# Nanobody changes against rice ubiquitin-related modifier 1

The target was ubiquitin-related modifier 1 homolog from rice (Oryza sativa subsp. japonica). Its site was a largely hydrophobic strand surface with charged residues around it.

Target sequence: MHLTLEFGGGLELLLEKSTKVHKVDLQPNDGDGKVVMKGLLAWVKSNLIKERPEMFLKGDSVRPGVLVLINDCDWELCGGLDAELEEKDVVVFISTLHGG

Starting nanobody (VHH): EVQLVESGGGLVQPGGSLRLSCAASGFTSIYAYMYWVRQAPGKGLEWVSEIFLYNGATKYPQSVRGRFTISRDNAKNTLYLQMNSLRPEDTAVYYCAKPKSHVVDYDDIDDNDVRGQGTLVTVSS

Backbone model:
């Protein structure tokens, strides 16, 4: 599944070379062919985060004050951690609390 | 389709002020960054301000910090740049821009973003 992941508000500083835009190919782990946001967050932690994951994640979710958008929609309107992702979806993570 | 139209440029003396406007259309999401860039004669594009439309958070390079203020009116889809204490080196065509992605990449300004036609600011005695 091909996704575009975008990081802003300082979250990019946690990534290799502070890269803001990532085009990734994520494989479904469940065997039913579905990718959900919880699975995406775990994948990002393991594959893209190079330092201080606590600045982005808290438990299985994002840290409070991180905006999460799926195709311009606030993820909480699309199911939050259970939101299903589709081919070529754009997922945006923007921290709103740092530097304040 | 996103469209941006800049206005408010003109001739001003050093130390003067101008307010630029950018009328935006073709998008409705406030979960987006917008920014101003300028191109001085014979130079490349230089980023001069950034705003996140959702919360109004701003960012400036050192060359304009304390002199320029970016703002927005989300109800009018309008972006502003208040320029104070203008210097001759501020002479440039000023463009407002919206990234094709939701985030701004300063190293890749030239080709990835929607820009308007620009408005000329000349600072000269």
């Amino acid at each position: 599944m091909h996704l575009t992941l975008e990081f802003g508000g300082g979250l990019e500083l946690l990534l290799e070379k502070s890269t803001k835009v990532h085009k990734v190919d994520l494989q479904p782990n469940d065997g039913d062919g579905k990718v959900v946001m919880k699975g995406l967050l775990a994948w990002v932690k393991s594959n893209l985060i190079k330092e201080r994951p606590e600045m982005f994640l808290k438990g299985d979710s994002v840290r409070p004050g991180v905006l999460v958008l799926i195709n311009d929609c606030d993820w909480e309107l699309c199911g939050g951690l259970d939101a299903e992702l589709e081919e070529k979806d754009v997922v945006v993570f923007i921290s709103t609390l740092h530097g304040g | 389709e996103v469209q941006l139209v800049e206005s408010g440029g003109g001739l001003v003396q050093p130390g003067g002020s101008l307010r630029l406007s950018c009328a935006a259309s073709g998008f409705t999401s406030i979960y987006a960054y917008m920014y101003w860039v300028r191109q001085a004669p014979g130079k490349g594009l230089e980023w001069v301000s950034e705003i996140f439309l959702y919360n109004g958070a701003t960012k400036y390079p050192q060359s304009v910090r304390g002199r320029f203020t970016i703002s927005r009116d989300n109800a009018k889809n309008t972006l502003y740049l208040q320029m104070n204490s203008l210097r001759p080196e501020d002479t440039a065509v000023y463009y407002c821009a919206k990234p094709k992605s939701h985030v701004v990449d300063y190293d890749d300004i030239d080709d990835n973003d929607v820009r308007g036609q620009g408005t000329l600011v000349t600072v000269s005695s």

Numbering runs sequentially along each chain, without an antibody scheme. All structures and binding effects here were computed, not measured.

The target's strands supplied Glu6, Phe7, Gly8, Val21, Leu67, Leu69, Val92 and Ile94, and its loops added Gly9, Lys20, Asp72, Asp74 and Thr96. Every change was made in the binder, and each mutant was compared with its parent, the best design up to that point.

## Asn55→Tyr

Against the parent, Asn55→Tyr likely lost on predicted binding. This CDR2 asparagine had only grazed target Thr96, and with tyrosine the binder could not be placed reliably. The ring may have been too bulky there, and asparagine stayed.

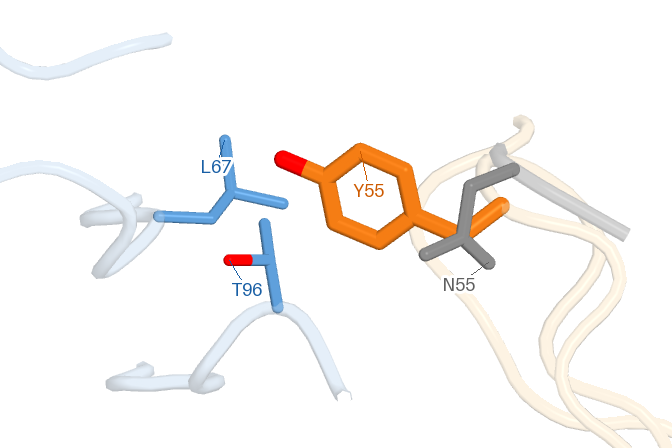
Asn55→Tyr, with the old side chain gray, the new one orange, and target Leu67 and Thr96 blue. These views use one predicted model apiece and draw its polar contacts as dashes; the discussion ignores those that don't recur across predictions.

## Thr28→Ile + Ser101→Thr + Ile109→Leu

The call for Thr28→Ile + Ser101→Thr + Ile109→Leu was that predicted binding went up. In CDR3, Ser101 had brushed target Glu6 and Val21, whereas threonine packed against Glu6. Positions 28 (CDR1) and 109 (CDR3) had no lasting target contact before or after, but binder Ser29 gained a hydrogen bond to target Asp72. No single change could be credited, and all three were carried forward.

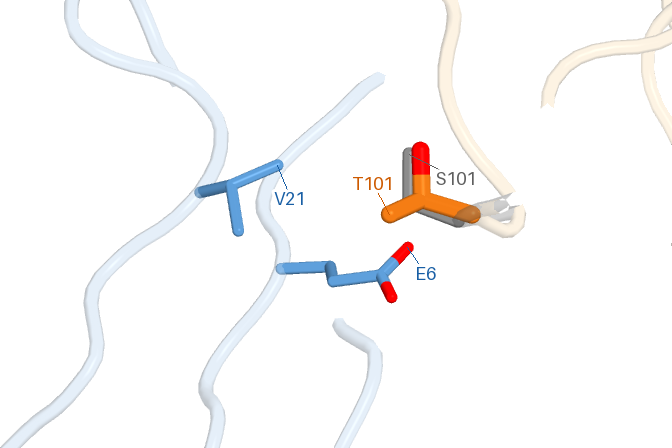
Ser101→Thr beside target Glu6 and Val21.

## Ile30→Lys

With Ile30→Lys, the modelled association seemed to improve. Neither residue at this CDR1 position held on to the target, so the contacts did not explain the gain. Lysine may have suited an exposed spot better, and it joined the parent.

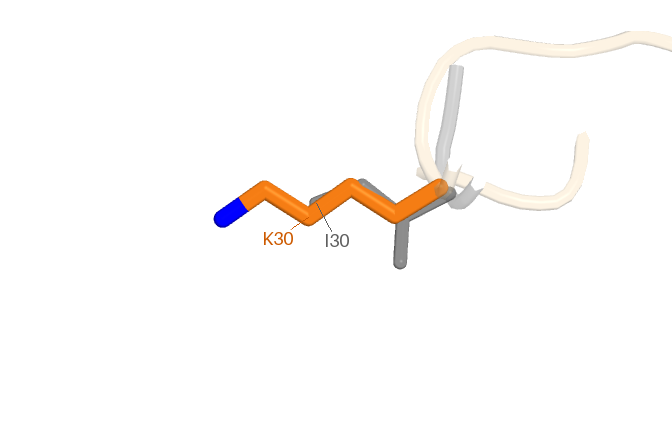
Ile30→Lys, with no target residue near enough to draw.

## Thr101→Ser

Swapping in Thr101→Ser left predicted binding about level with the parent. Serine hydrogen-bonded to target Glu6 where threonine had packed against it, and binder Tyr33 came off target Ile94. This reversion suggested that threonine alone had not driven the earlier gain. The parent kept Thr101.

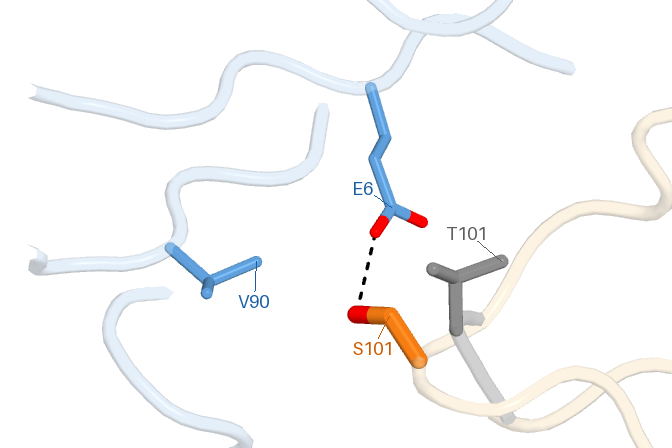
Thr101→Ser with target Glu6 and Val90.

## Val103→Leu

Val103→Leu was flagged for a possible loss of predicted affinity. This CDR3 valine had made a backbone hydrogen bond to target Glu6 and rested against Glu6 and Ile94. Leucine kept the Glu6 contacts but traded Ile94 for Phe7.

Binder Tyr54 picked up target Gly100, while binder Ser29, Tyr33 and Thr101 lost contacts with target Asp72, Ile94 and Glu6, respectively. Leucine's shape may have shifted how the binder sat, and it was dropped.

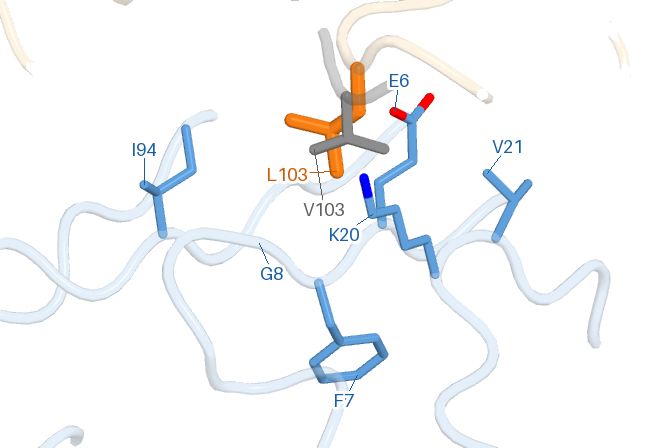
Val103→Leu among target Glu6, Phe7, Lys20 and Ile94.

## Ser29→Ile + Tyr33→Met + Val103→Tyr

Against the parent, Ser29→Ile + Tyr33→Met + Val103→Tyr likely lost heavily on computed binding. In CDR1, Ser29 had hydrogen-bonded to target Asp72 and Tyr33 to the Gly9 backbone, and neither replacement had a hydroxyl to offer. Val103 had sat against target Glu6 and Ile94. No trustworthy complex emerged, so the cause stayed open and the parent stood.

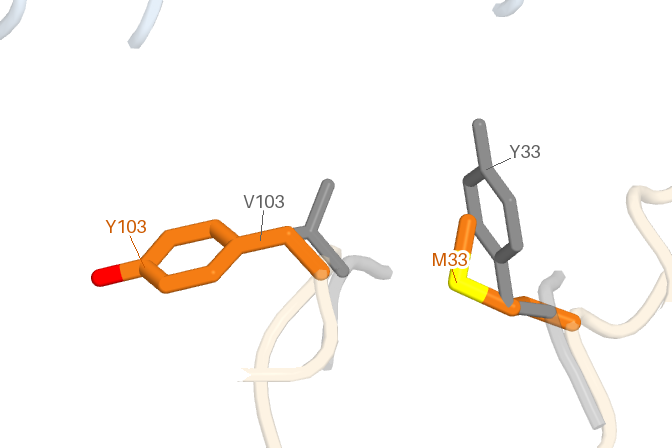
Val103→Tyr and Tyr33→Met, with the old binder overlaid on the new pose and no target residue in drawing range.

## Tyr31→Phe

For Tyr31→Phe, the call was lower predicted binding. Both rings lay against target Leu67 and Leu69 from CDR1, and phenylalanine also met Asp72, while binder Tyr33 lost its packing on target Ile94. The hydroxyl perhaps suited the acidic edge of this hydrophobic patch better than a bare ring did. Tyrosine was retained.

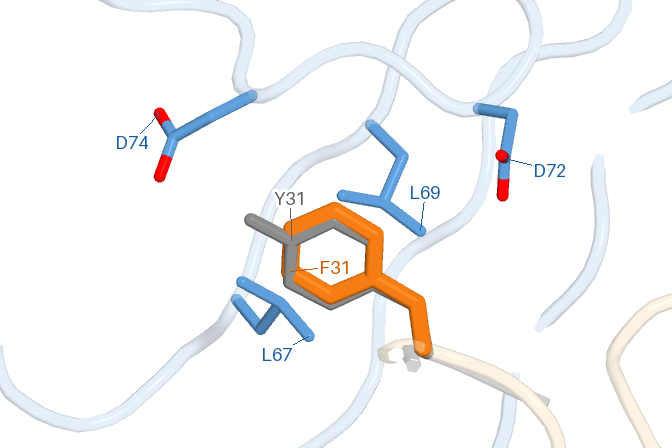
Tyr31→Phe with target Leu67, Leu69, Asp72 and Asp74.

## Tyr33→Ser + Thr58→Ser + Val103→Phe

With Tyr33→Ser + Thr58→Ser + Val103→Phe, the modelled association seemed to deteriorate sharply. Tyr33 had engaged target Gly9 and Ile94, Val103 had engaged Glu6 and Ile94, and Thr58 in CDR2 had no stable partner. Removing one ring while adding another may have spoiled the fit, but the mutant's placement was too uncertain to tell. None was kept.

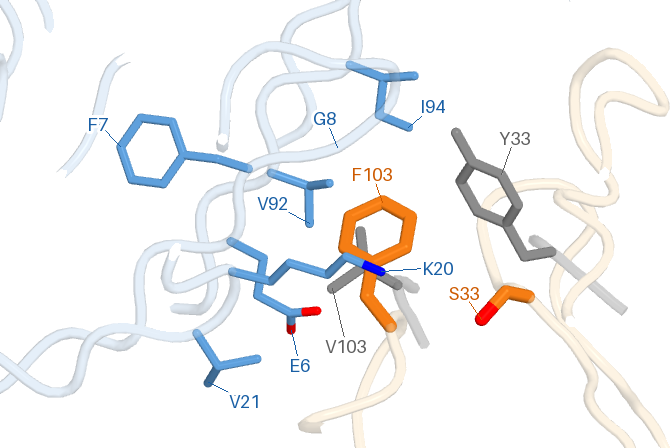
Val103→Phe and Tyr33→Ser near target Glu6, Phe7, Lys20 and Ile94.

## Asn55→Gln

Swapping in Asn55→Gln gave a binder expected to bind much like the parent. The longer amide turned a glancing contact with target Thr96 into packing and a hydrogen bond to its backbone. Binder Tyr33 and Val103, however, lost packing on target Ile94 and Glu6, respectively, possibly cancelling the benefit. Asn55 remained.

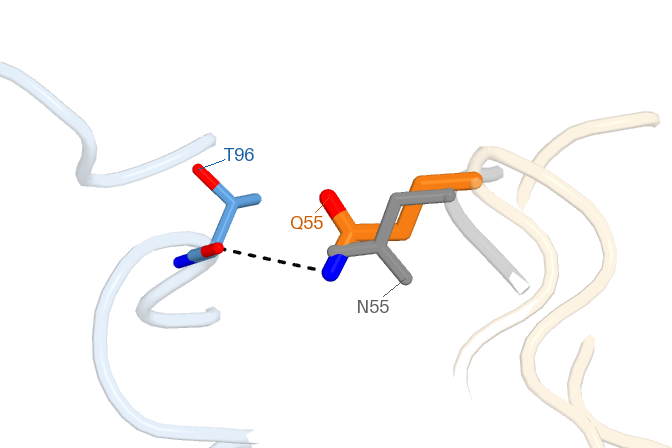
Asn55→Gln next to target Thr96.

## Val103→Ile

The flag on Val103→Ile was a possible drop in computed affinity. Isoleucine kept valine's contacts and added target Phe7, Lys20 and Val92. Binder Tyr31 reached target Asp72, and binder Thr58 and Lys59 reached target Gly100, although Tyr33 left target Ile94. These mostly richer contacts did not account for the loss, and valine stayed.

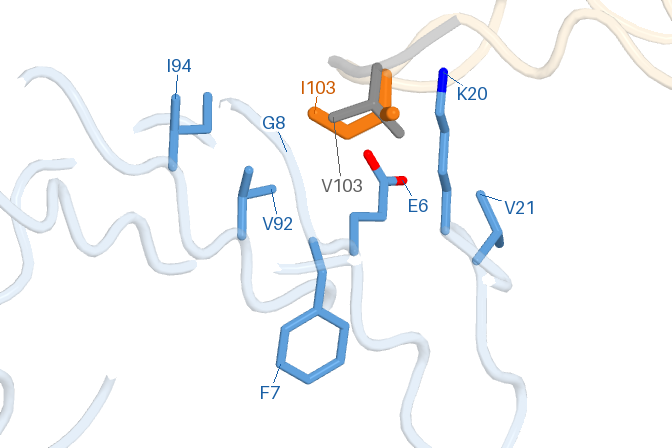
Val103→Ile among target Glu6, Phe7, Lys20, Val92 and Ile94.

## Ala32→Tyr

Against the parent, Ala32→Tyr likely won on predicted binding. The CDR1 alanine had no persistent target contact, and tyrosine only skimmed target Asp72, so the ring may instead have steadied the loop. Binder Tyr33 lost its packing on target Ile94 here too, suggesting that this contact was dispensable. The mutant became the parent.

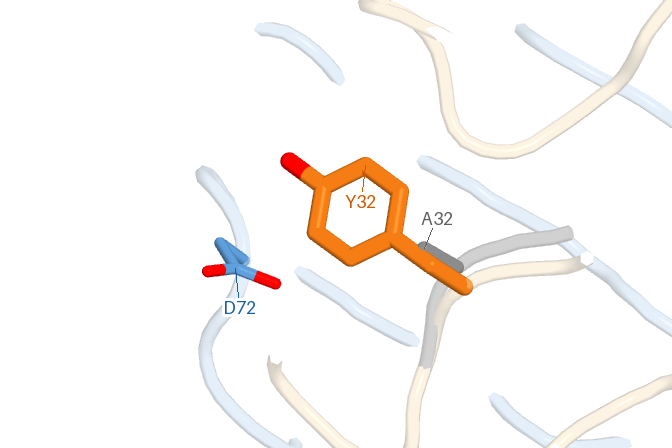
Ala32→Tyr beside target Asp72.

## His102→Arg

The call for His102→Arg was that predicted binding fell steeply. This CDR3 histidine had packed against target Leu69, Asp72 and Val92, hydrogen-bonded to Asp72, and made a backbone hydrogen bond to Glu6. Arginine kept Glu6 and Val92 and formed a salt bridge with Asp72, but gave up Leu69.

Binder Glu50 and Lys59 gained salt bridges to target Lys20 and Glu12, respectively, though Lys59 also approached the like-charged Lys20. Charge pairing apparently could not replace histidine's compact fit, and arginine was discarded.

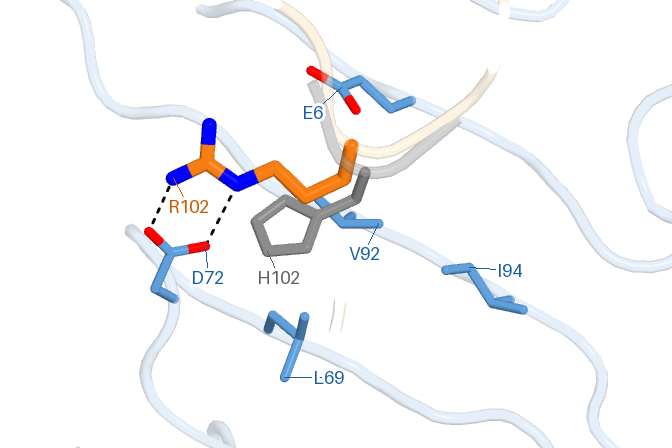
His102→Arg with target Glu6, Leu69, Asp72 and Val92.

## Phe52→Trp + His102→Val + Val104→Glu

With Phe52→Trp + His102→Val + Val104→Glu, the computed association seemed to deteriorate greatly. Position 52 in CDR2 kept target Ile94 but exchanged Leu67 for Thr96. Val102 lay against target Val92 and Ile94 without histidine's hydrogen bonds. In CDR3, Glu104 lost valine's backbone hydrogen bond to target Lys20, while binder Val103 switched its own from Glu6 to Lys20. The loop appeared to have slipped, though no one change could be blamed, and the parent stood.

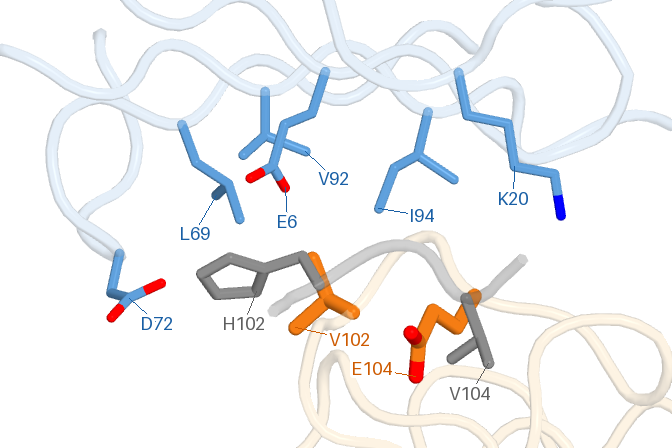
His102→Val and Val104→Glu with target Glu6, Lys20, Asp72, Val92 and Ile94.

## Val103→Phe

Swapping in Val103→Phe alone left predicted binding roughly unchanged. The ring kept valine's packing on target Glu6, Lys20 and Ile94 and added Phe7, Gly8 and Val92, but the backbone hydrogen bond to Glu6 disappeared. Binder Thr101 gained target Val21, and His102 gained a hydrogen bond to target Glu6 while losing packing on Leu69 and Asp72. This looked like an even trade, so size alone could not explain the leucine and isoleucine results. Valine was kept.

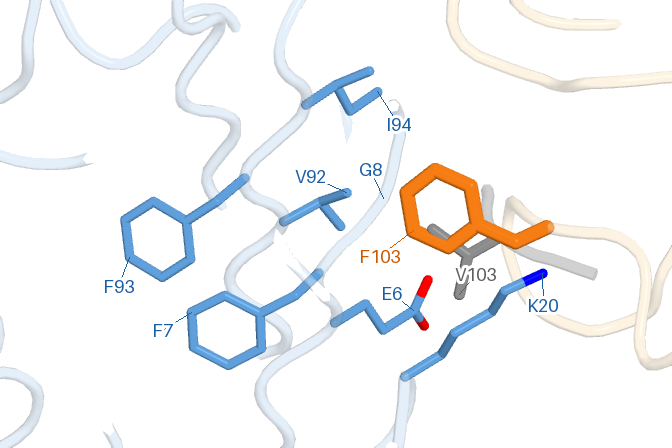
Val103→Phe among target Glu6, Phe7, Gly8, Lys20, Val92 and Ile94.

## Tyr31→Val + Val103→Lys + Val104→Glu

Tyr31→Val + Val103→Lys + Val104→Glu drew a flag for a possible large loss of predicted affinity. The changes removed the ring covering target Leu67 and Leu69 and put charges where the valines had met Glu6, Lys20 and Ile94. Burying charge is generally costly, but no dependable pose was available to check that explanation. The mutant was set aside.

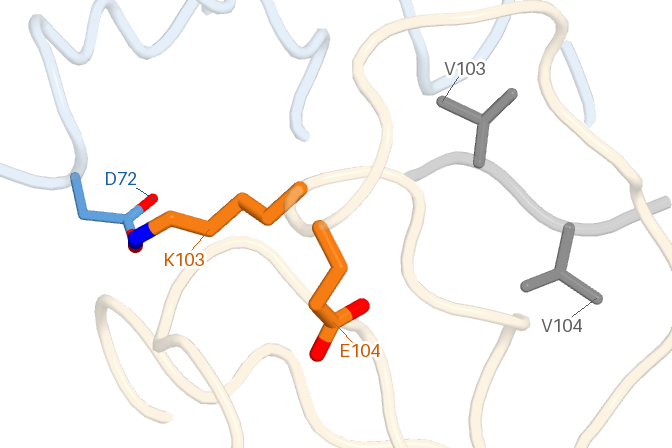
Val103→Lys and Val104→Glu with target Asp72, the old binder superimposed on the new pose.

## Ser29→Arg + Tyr33→Phe + His102→Trp

Against the parent, Ser29→Arg + Tyr33→Phe + His102→Trp likely lost by a wide margin on modelled binding. Arg29 hydrogen-bonded to the backbone of target Asp72 and Phe33 packed against Gly8 and Ile94, both replacing faint contacts. Trp102 reproduced histidine's contacts.

Despite gains at target Lys20 and Thr96, binder Tyr31 left target Leu69 and binder Phe52 left Leu67. Loosening that hydrophobic patch may have been the cost, and none of the changes was adopted.

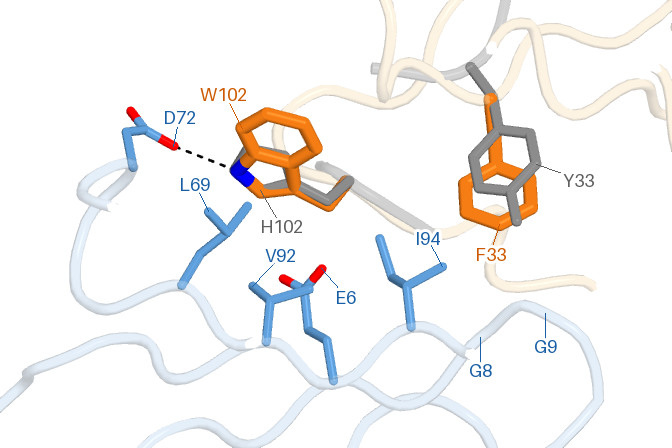
His102→Trp and Tyr33→Phe with target Glu6, Gly8, Leu69, Asp72 and Ile94.

## What the predictions favored

The best design carried Thr28→Ile + Ile30→Lys + Ala32→Tyr + Ser101→Thr + Ile109→Leu. It was predicted to bind far better than the start, with moderate confidence in its interface.

Final sequence: EVQLVESGGGLVQPGGSLRLSCAASGFISKYYYMYWVRQAPGKGLEWVSEIFLYNGATKYPQSVRGRFTISRDNAKNTLYLQMNSLRPEDTAVYYCAKPKTHVVDYDDLDDNDVRGQGTLVTVSS

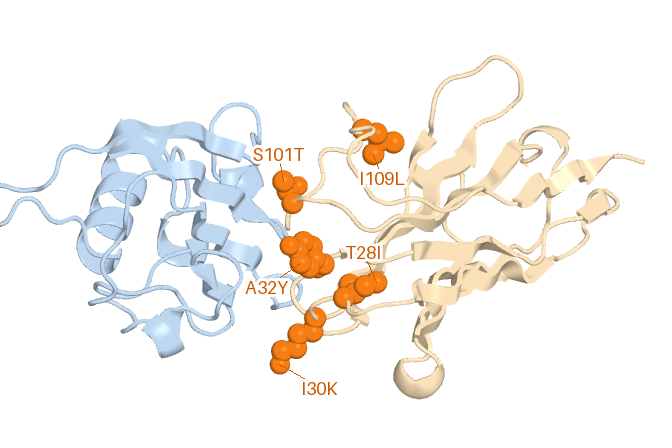
The final complex, with the target pale blue, the binder pale orange and the changed side chains as orange spheres.

The predictions favored aromatics over the target's hydrophobic patch: binder Tyr31, hydroxyl included, on Leu67 and Leu69, Phe52 on Leu67 and Ile94, and Tyr54 on Leu67 and Thr96. In CDR3, they favored a small hydroxyl side chain at 101, histidine at 102 against target Leu69, Asp72 and Val92, and valines at 103 and 104 making backbone hydrogen bonds to target Glu6 and Lys20. Gln55 and Phe103 were tolerated as single changes.

The predicted gains came from around this core, most clearly from binder Lys30 and Tyr32. The changes to avoid were Tyr55, Phe31, Arg102, and leucine or isoleucine at 103, along with combinations replacing several contact residues at once. Extra contacts alone were a poor guide to predicted binding.